Student: The target is a RelE/ParE family toxin from a Bacteroidota type II toxin-antitoxin system. Its sequence is: MSYNVIAVPKFKKELKKLAKKYPSLKAEFASLIRSLEIEPKQGKELGKNCYKIRLAIKSKGKGKSGGARVITNIAISNNIVYLLSIYDKADKENLTNKELIELLKAIK

The starting design is an 87-residue minibinder: NEEEEKRKEIIRQQIKVQELTLEFLQQEINDLKVEYARAEAAFEAAGGKDKAIKEEMKEIRADLKKYKRLFKDFQAYRAAKEAELAQ

Folding the sequences together gives this model.
């Protein structure tokens, strides 16, 4: 049984911005989607059925490595993975509990 | 009924993610084609013997093959979800 992966509007906006900055994210995102459909519980558990996934990203041209973070929420009873937020690790260290609660408002 | 409409909306949202993924893969394929043409021109200008450029061309071809395969896979995944939606 596979999961349906759904992106909330905030995630889509953030993803498009980062994919312009880091072209390698386009292929990494495709791989992530397939893996989440099969294995939804990936990354560090944040509570509230939320997880933080690390993605490798490279700068355009020189191949400088970096990291993106993807925040997910898993609705187990409905077989849904919500993609809530994606950001450059350079721009944000850790999500606060308040930030996580704010992200969850996009669901429902 | 209300439950069936919720199920269909979830499938529609997943199709939208698959469409975004296809758009991304197409953009990456197009960018790699441009990079290959540029590398090919540089290889010719160097007399066709620059090993570093030849290796770059080989890596680009490998990535193109990989991303074209992934694109085909996602086309099939989207078609399967569209069929589910029609049920």
């Amino acid at each position: 049984m596979s999961y349906n992966v759904i992106a909330v509007p905030k995630f889509k906006k953030e993803l498009k911005k980062l994919a312009k900055k880091y072209p390698s994210l386009k292929a990494e995102f495709a791989s992530l989607i397939r893996s989440l459909e099969i294995e939804p519980k990936q990354g560090k558990e944040l509570g509230k059925n939320c997880y933080k996934i690390r993605l490798a990203i490279k700068s355009k041209g020189k191949g400088k490595s970096g990291g993106a973070r993807v925040i997910t929420n898993i609705a187990i009873s409905n077989n849904i993975v919500y993609l809530l937020s994606i950001y450059d690790k350079a721009d944000k260290e850790n999500l606060t509990n308040k930030e996580l609660i704010e992200l969850l408002k996009a669901i429902k | 009924n209300e439950e069936e409409e919720k199920r269909k909306e979830i499938i529609r949202q997943q199709i939208k993610v698959q469409e975004l993924t296809l758009e991304f893969l197409q953009q990456e394929i197009n960018d790699l084609k441009v990079e290959y043409a540029r590398a090919e021109a540089a290889f010719e200008a160097a007399g066709g013997k620059d090993k570093a450029i030849k290796e770059e061309m080989k890596e680009i071809r490998a990535d193109l093959k990989k991303y074209k395969r992934l694109f085909k896979d996602f086309q099939a995944y989207r078609a399967a979800k569209e069929a589910e939606l029609a049920q």

What site does it cover?

Tutor: Two binder helices lie across a nonpolar patch formed by target Leu15, Phe29, Ala30 and Ile33 on helices and Ile6 on a strand. Charged Lys26, Arg34 and Glu37 border it. All structures and binding effects here are computed, not measured.

Student: The first trial swaps binder Leu25 to Tyr, Tyr67 to Glu and Tyr77 to Arg. Would it bind better or worse than the start?

Tutor: Far worse, by prediction. The original residues rest against target Ala30, Ala27 and Arg34, respectively. The variant has no reliable pose, so its contacts cannot explain the drop.

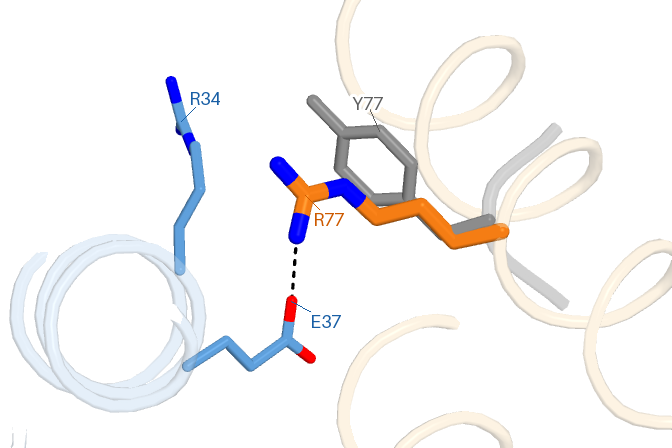
Binder Tyr77 to Arg, with the old side chain gray, the new one orange and target Arg34 and Glu37 blue. Dashes in these pictures mark polar contacts in a single prediction; some don't hold up in repeat predictions, and the text doesn't count them.

Student: Is swapping Thr21 to Ile, Leu70 to Phe and Tyr77 to Ser beneficial, detrimental or neutral?

Tutor: Detrimental in the model. Binder Ile21 extends beyond target Ala30 to Phe29 and Ile33, but position 70 shifts from Ala30 to Ser31. Binder Ser77 keeps the hydrogen bond to target Arg34 without the ring's packing. The losses may outweigh the added nonpolar contact.

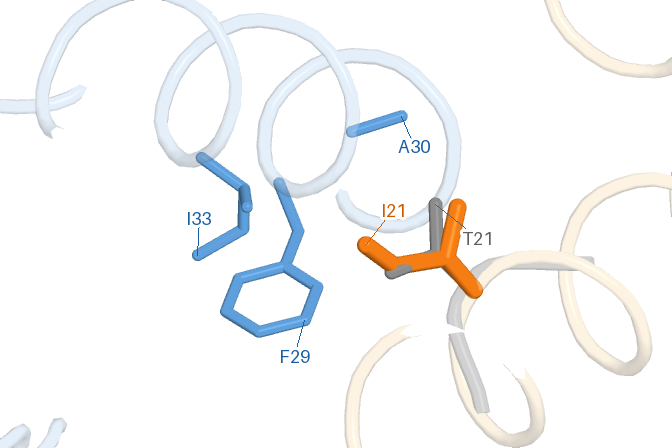
Binder Thr21 to Ile beside target Phe29, Ala30 and Ile33.

Student: Sort Leu20 to Lys, Leu70 to Val and Lys81 to Gln: stronger binder, weaker binder or no change?

Tutor: A much weaker predicted binder, with no dependable placement. Binder Leu20 grazes target Leu15 and Lys16, where another lysine could be repelled. The other swaps alter contacts with target Ala30 and Asn4, so the cause stays open.

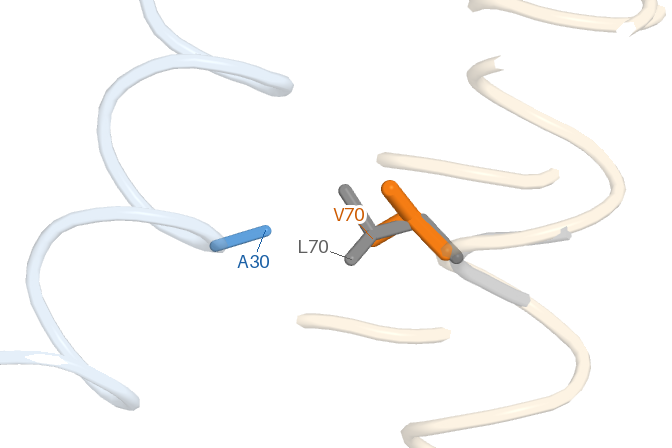
Binder Leu70 to Val, overlaid on the earlier pose, near target Ala30.

Student: Does Gln27 to Lys with Glu28 to Asp weaken the interaction?

Tutor: Yes, the predicted interaction weakens sharply, leaving no clear pose. Binder Gln27 hydrogen-bonds to target Lys26, with binder Glu28 nearby. Replacing that acceptor with a positive charge while shortening the acid plausibly suits Lys26 poorly.

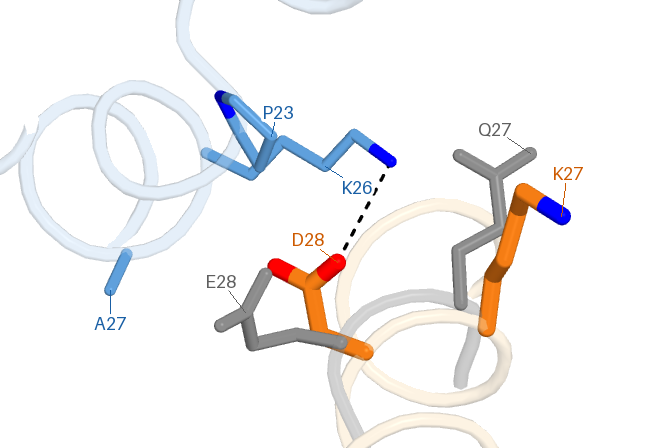
Binder Gln27 to Lys and Glu28 to Asp near target Pro23, Lys26 and Ala27.

Student: What do Ile10 to Thr, Gln14 to Glu and Tyr67 to His mean for target engagement?

Tutor: Expect far weaker engagement, with the placement unresolved. Threonine offers less nonpolar surface to target Ile6 and Ile80, and glutamate could repel target Glu37, the glutamine's hydrogen-bond partner. Histidine also replaces the ring against target Ala27.

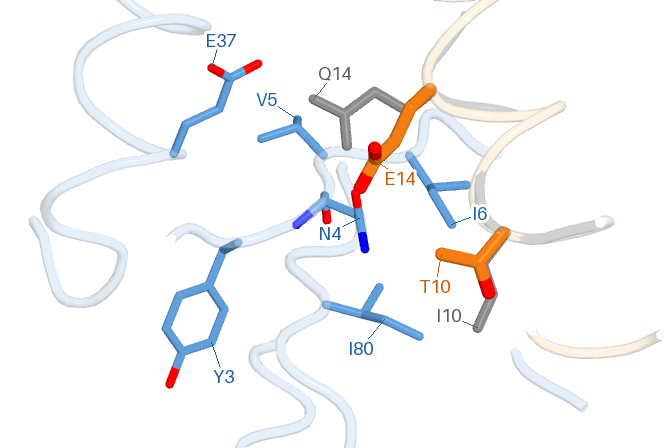
Binder Ile10 to Thr and Gln14 to Glu, overlaid on the earlier pose, near target Asn4, Ile6, Glu37 and Ile80.

Student: Would Phe24 to Leu bind better or worse?

Tutor: Better, by prediction, and it becomes the current lead. On the binder's first helix, phenylalanine touches target Leu15, Ala19, Lys26 and Phe29. Leucine keeps only Leu15 and Lys26, while binder Leu20 settles against target Lys12 and Lys16. The smaller side chain may seat the helix better, although hydrogen bonds to target Lys26 and Arg34 disappear.

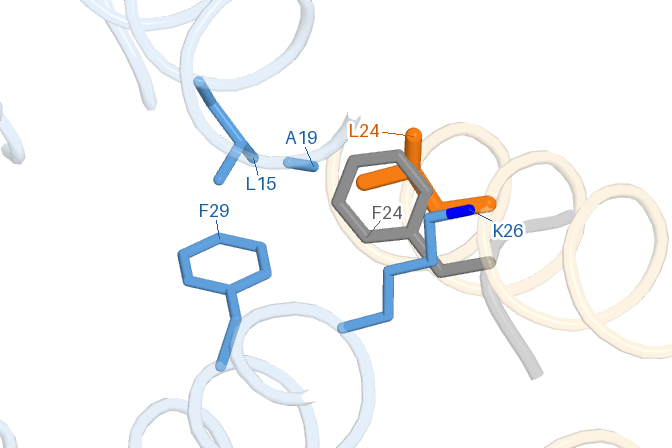
Binder Phe24 to Leu among target Leu15, Ala19, Lys26 and Phe29.

Student: Which label fits Leu25 to Gln, Leu70 to Tyr and Lys81 to Arg?

Tutor: Strongly detrimental in the model, with no trustworthy pose. In the current lead, the leucines lean on target Lys26 and Ala27, and the lysine hydrogen-bonds to target Asn4. Added polarity or bulk might disturb that fit.

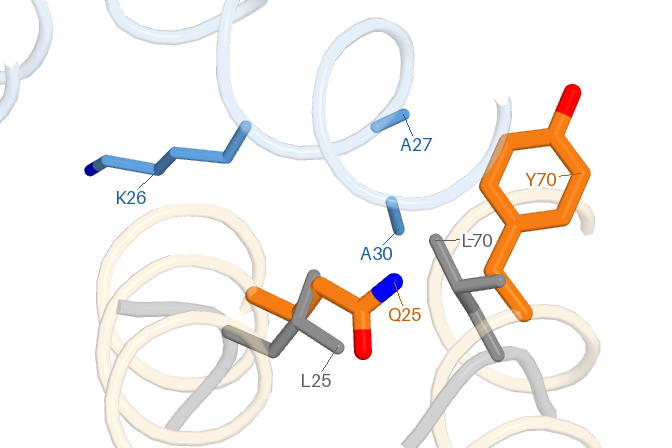
Binder Leu25 to Gln and Leu70 to Tyr near target Lys26, Ala27 and Ala30.

Student: Where does Ile11 to Asn with Leu25 to Phe fall: stronger, weaker or unchanged?

Tutor: Predicted binding is about unchanged, so neither swap is kept. Binder Phe25 adds target Ala27 and Ala30 to its Lys26 contact, while position 11 loses a faint touch on target Asn4. Binder Gln14 trades hydrogen bonds to target Val5 and Glu37 for bonding to Asn4. Gains and losses may cancel.

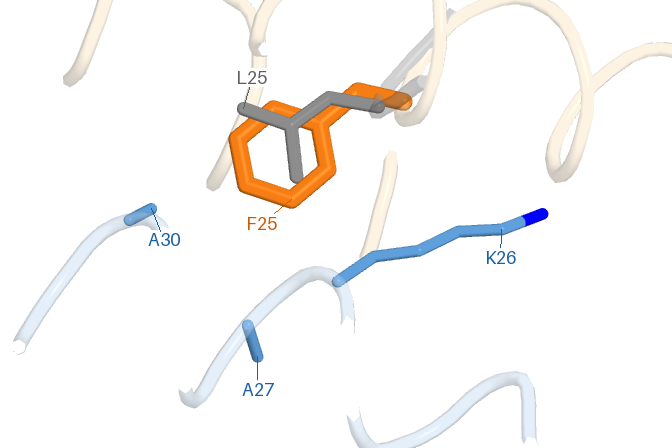
Binder Leu25 to Phe beside target Lys26, Ala27 and Ala30.

Student: Do Leu24 to Gln, Leu25 to Phe and Tyr77 to His weaken the interaction?

Tutor: Yes, greatly, and the prediction settles on no firm pose. Glutamine may be too polar to replace leucine against target Leu15, and histidine may not reproduce tyrosine's contacts with target Arg34 and Glu37.

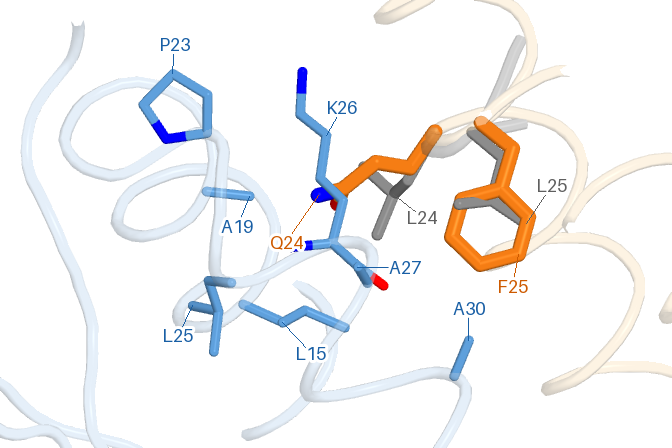
Binder Leu24 to Gln and Leu25 to Phe, overlaid on the earlier pose, near target Leu15, Lys26 and Ala30.

Student: Predict engagement after Leu25 to Pro and Lys66 to Val.

Tutor: Much weaker engagement is expected, without a convincing pose. The old residues meet target Lys26 and, faintly, Ala27. Proline lacks the backbone hydrogen a helix needs and valine is a poor helix former, so the binder's shape may suffer.

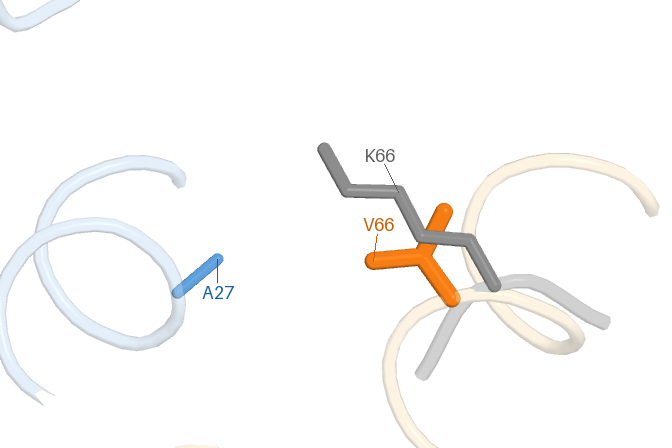
Binder Lys66 to Val, overlaid on the earlier pose, near target Ala27.

Student: Would Thr21 to Arg with Glu59 to Gln bind better or worse than the current lead?

Tutor: Far worse, by prediction, with the placement uncertain. Binder Thr21 sits on target Ala30, where a long, charged arginine probably fits badly. Binder Glu59 has no lasting target contact, though its swap cannot be cleared.

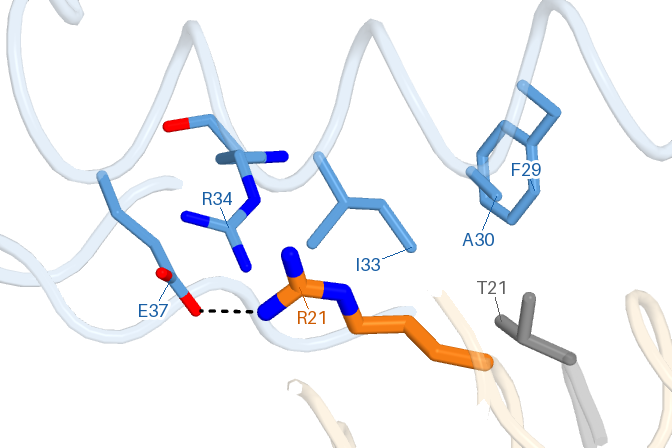
Binder Thr21 to Arg near target Phe29, Ala30, Ile33 and Arg34.

Student: How would you label Leu24 to Lys, Glu35 to Met and Asp73 to Asn?

Tutor: Highly detrimental in the model, with no reliable pose. Lysine brings charge toward target Leu15, methionine cannot keep the salt bridge to target Lys60, and asparagine removes an acid near target Arg34. Any could contribute.

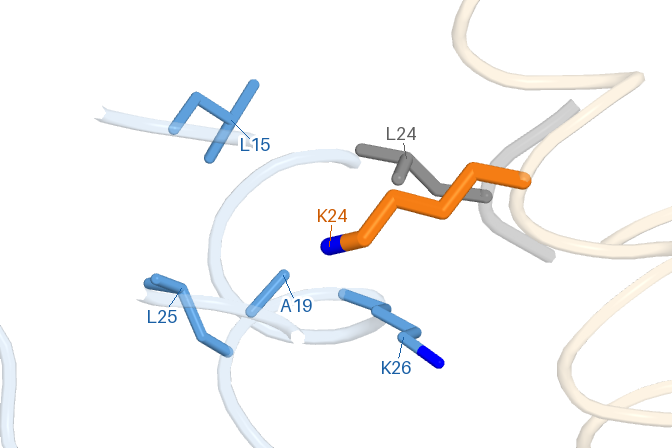
Binder Leu24 to Lys, overlaid on the earlier pose, near target Leu15, Ala19 and Lys26.

Student: Sort Lys16 to Glu with Gln18 to Tyr: stronger, weaker or no change?

Tutor: A stronger predicted binder, so both swaps join the current lead. Neither old residue holds a steady target contact. Now binder Glu16 forms a salt bridge with target Lys12, and binder Tyr18 hydrogen-bonds to target Arg34 and Glu37. Engaging the charged rim likely helps, though the credit cannot be divided.

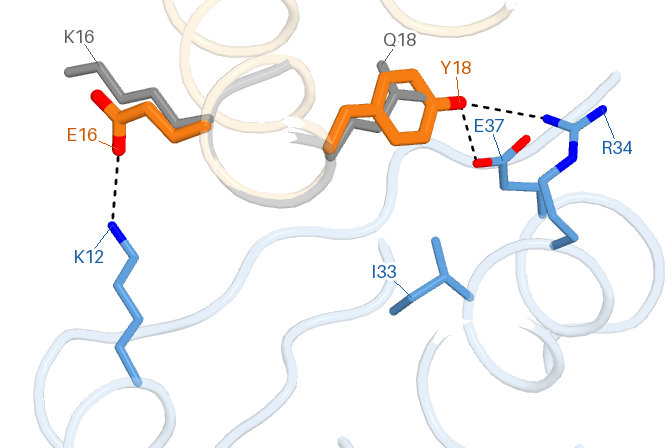
Binder Lys16 to Glu and Gln18 to Tyr near target Lys12, Arg34 and Glu37.

Student: Does Leu25 to Glu weaken the interaction?

Tutor: No, the computed interaction is essentially unaffected, and leucine stays. By now it only brushes target Lys26, and glutamate only brushes target Ala30. The position seems peripheral enough to tolerate charge.

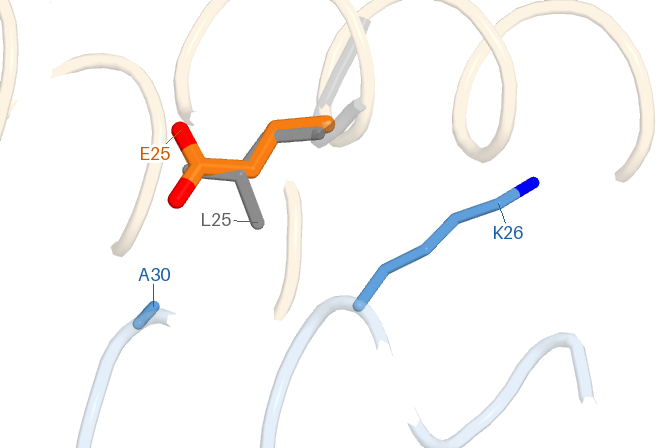
Binder Leu25 to Glu near target Lys26 and Ala30.

Student: What happens to engagement with Gln13 to Gly, Glu28 to Arg and Tyr77 to Arg?

Tutor: Expect stronger engagement; all three swaps carry forward. Binder Gly13 gives up packing against target Ile6, and position 28 trades a salt bridge with target Lys26 for contact with Pro23, while binder Gln27 regains its bond to Lys26. Binder Arg77 stays against target Arg34 and pairs with Glu37, perhaps offsetting the like charges. That swap also appears in the first trial, so its companions seem to matter.

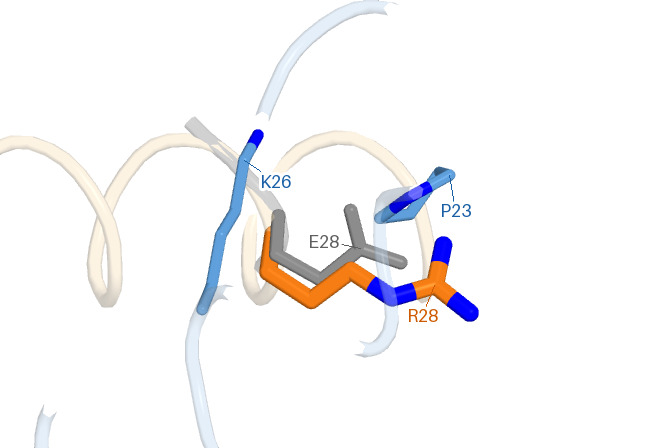
Binder Glu28 to Arg near target Pro23 and Lys26.

Student: Would Gly13 to Met with Arg28 to Tyr bind better or worse?

Tutor: Worse, by prediction. Methionine restores packing against target Ile6, and tyrosine spreads from target Pro23 to Ser24, Lys26 and Ala27, while binder Leu70 loses Ala27. These mostly added contacts do not explain the decline.

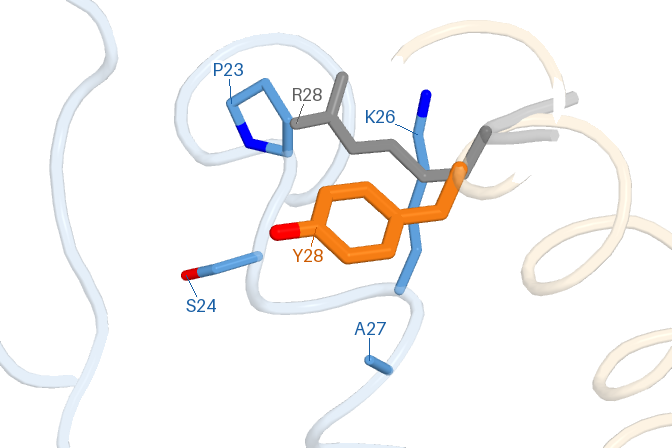
Binder Arg28 to Tyr beside target Pro23, Ser24, Lys26 and Ala27.

Student: Which design is best overall?

Tutor: The one carrying Gln13 to Gly, Lys16 to Glu, Gln18 to Tyr, Phe24 to Leu, Glu28 to Arg and Tyr77 to Arg. It has a confidently modelled interface and is predicted to bind far better than the start: NEEEEKRKEIIRGQIEVYELTLELLQQRINDLKVEYARAEAAFEAAGGKDKAIKEEMKEIRADLKKYKRLFKDFQARRAAKEAELAQ

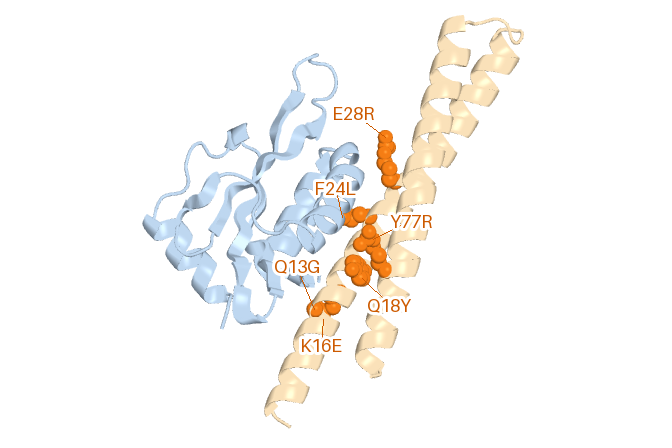
The whole final complex, with the target pale blue, the binder pale orange and changed side chains as orange spheres.

Student: What does this target want from a binder?

Tutor: The predictions favor an uncharged core: binder Ile10 and Val17 against the target's strands, compact Thr21 over target Ala30, and binder Tyr67, Leu70 and Phe74 along the helix bearing it. At binder position 24, leucine is preferred to phenylalanine, the only gain traced to a single swap.

Around that core, they favor complementary polar groups. Binder Glu16 and Asp73 pair with target Lys12 and Arg34, and binder Tyr18 and Arg77 meet target Glu37. Binder Gln14, Gln27 and Lys81 hydrogen-bond to the target's Val5 backbone, Lys26 and Asn4, respectively.

More tentatively, since these swaps come in groups, the predictions disfavor positive charge at binder positions 20, 21, 24 and 27, a polar replacement for Leu24, and proline within the first helix. Extra contact alone does not ensure better predicted binding.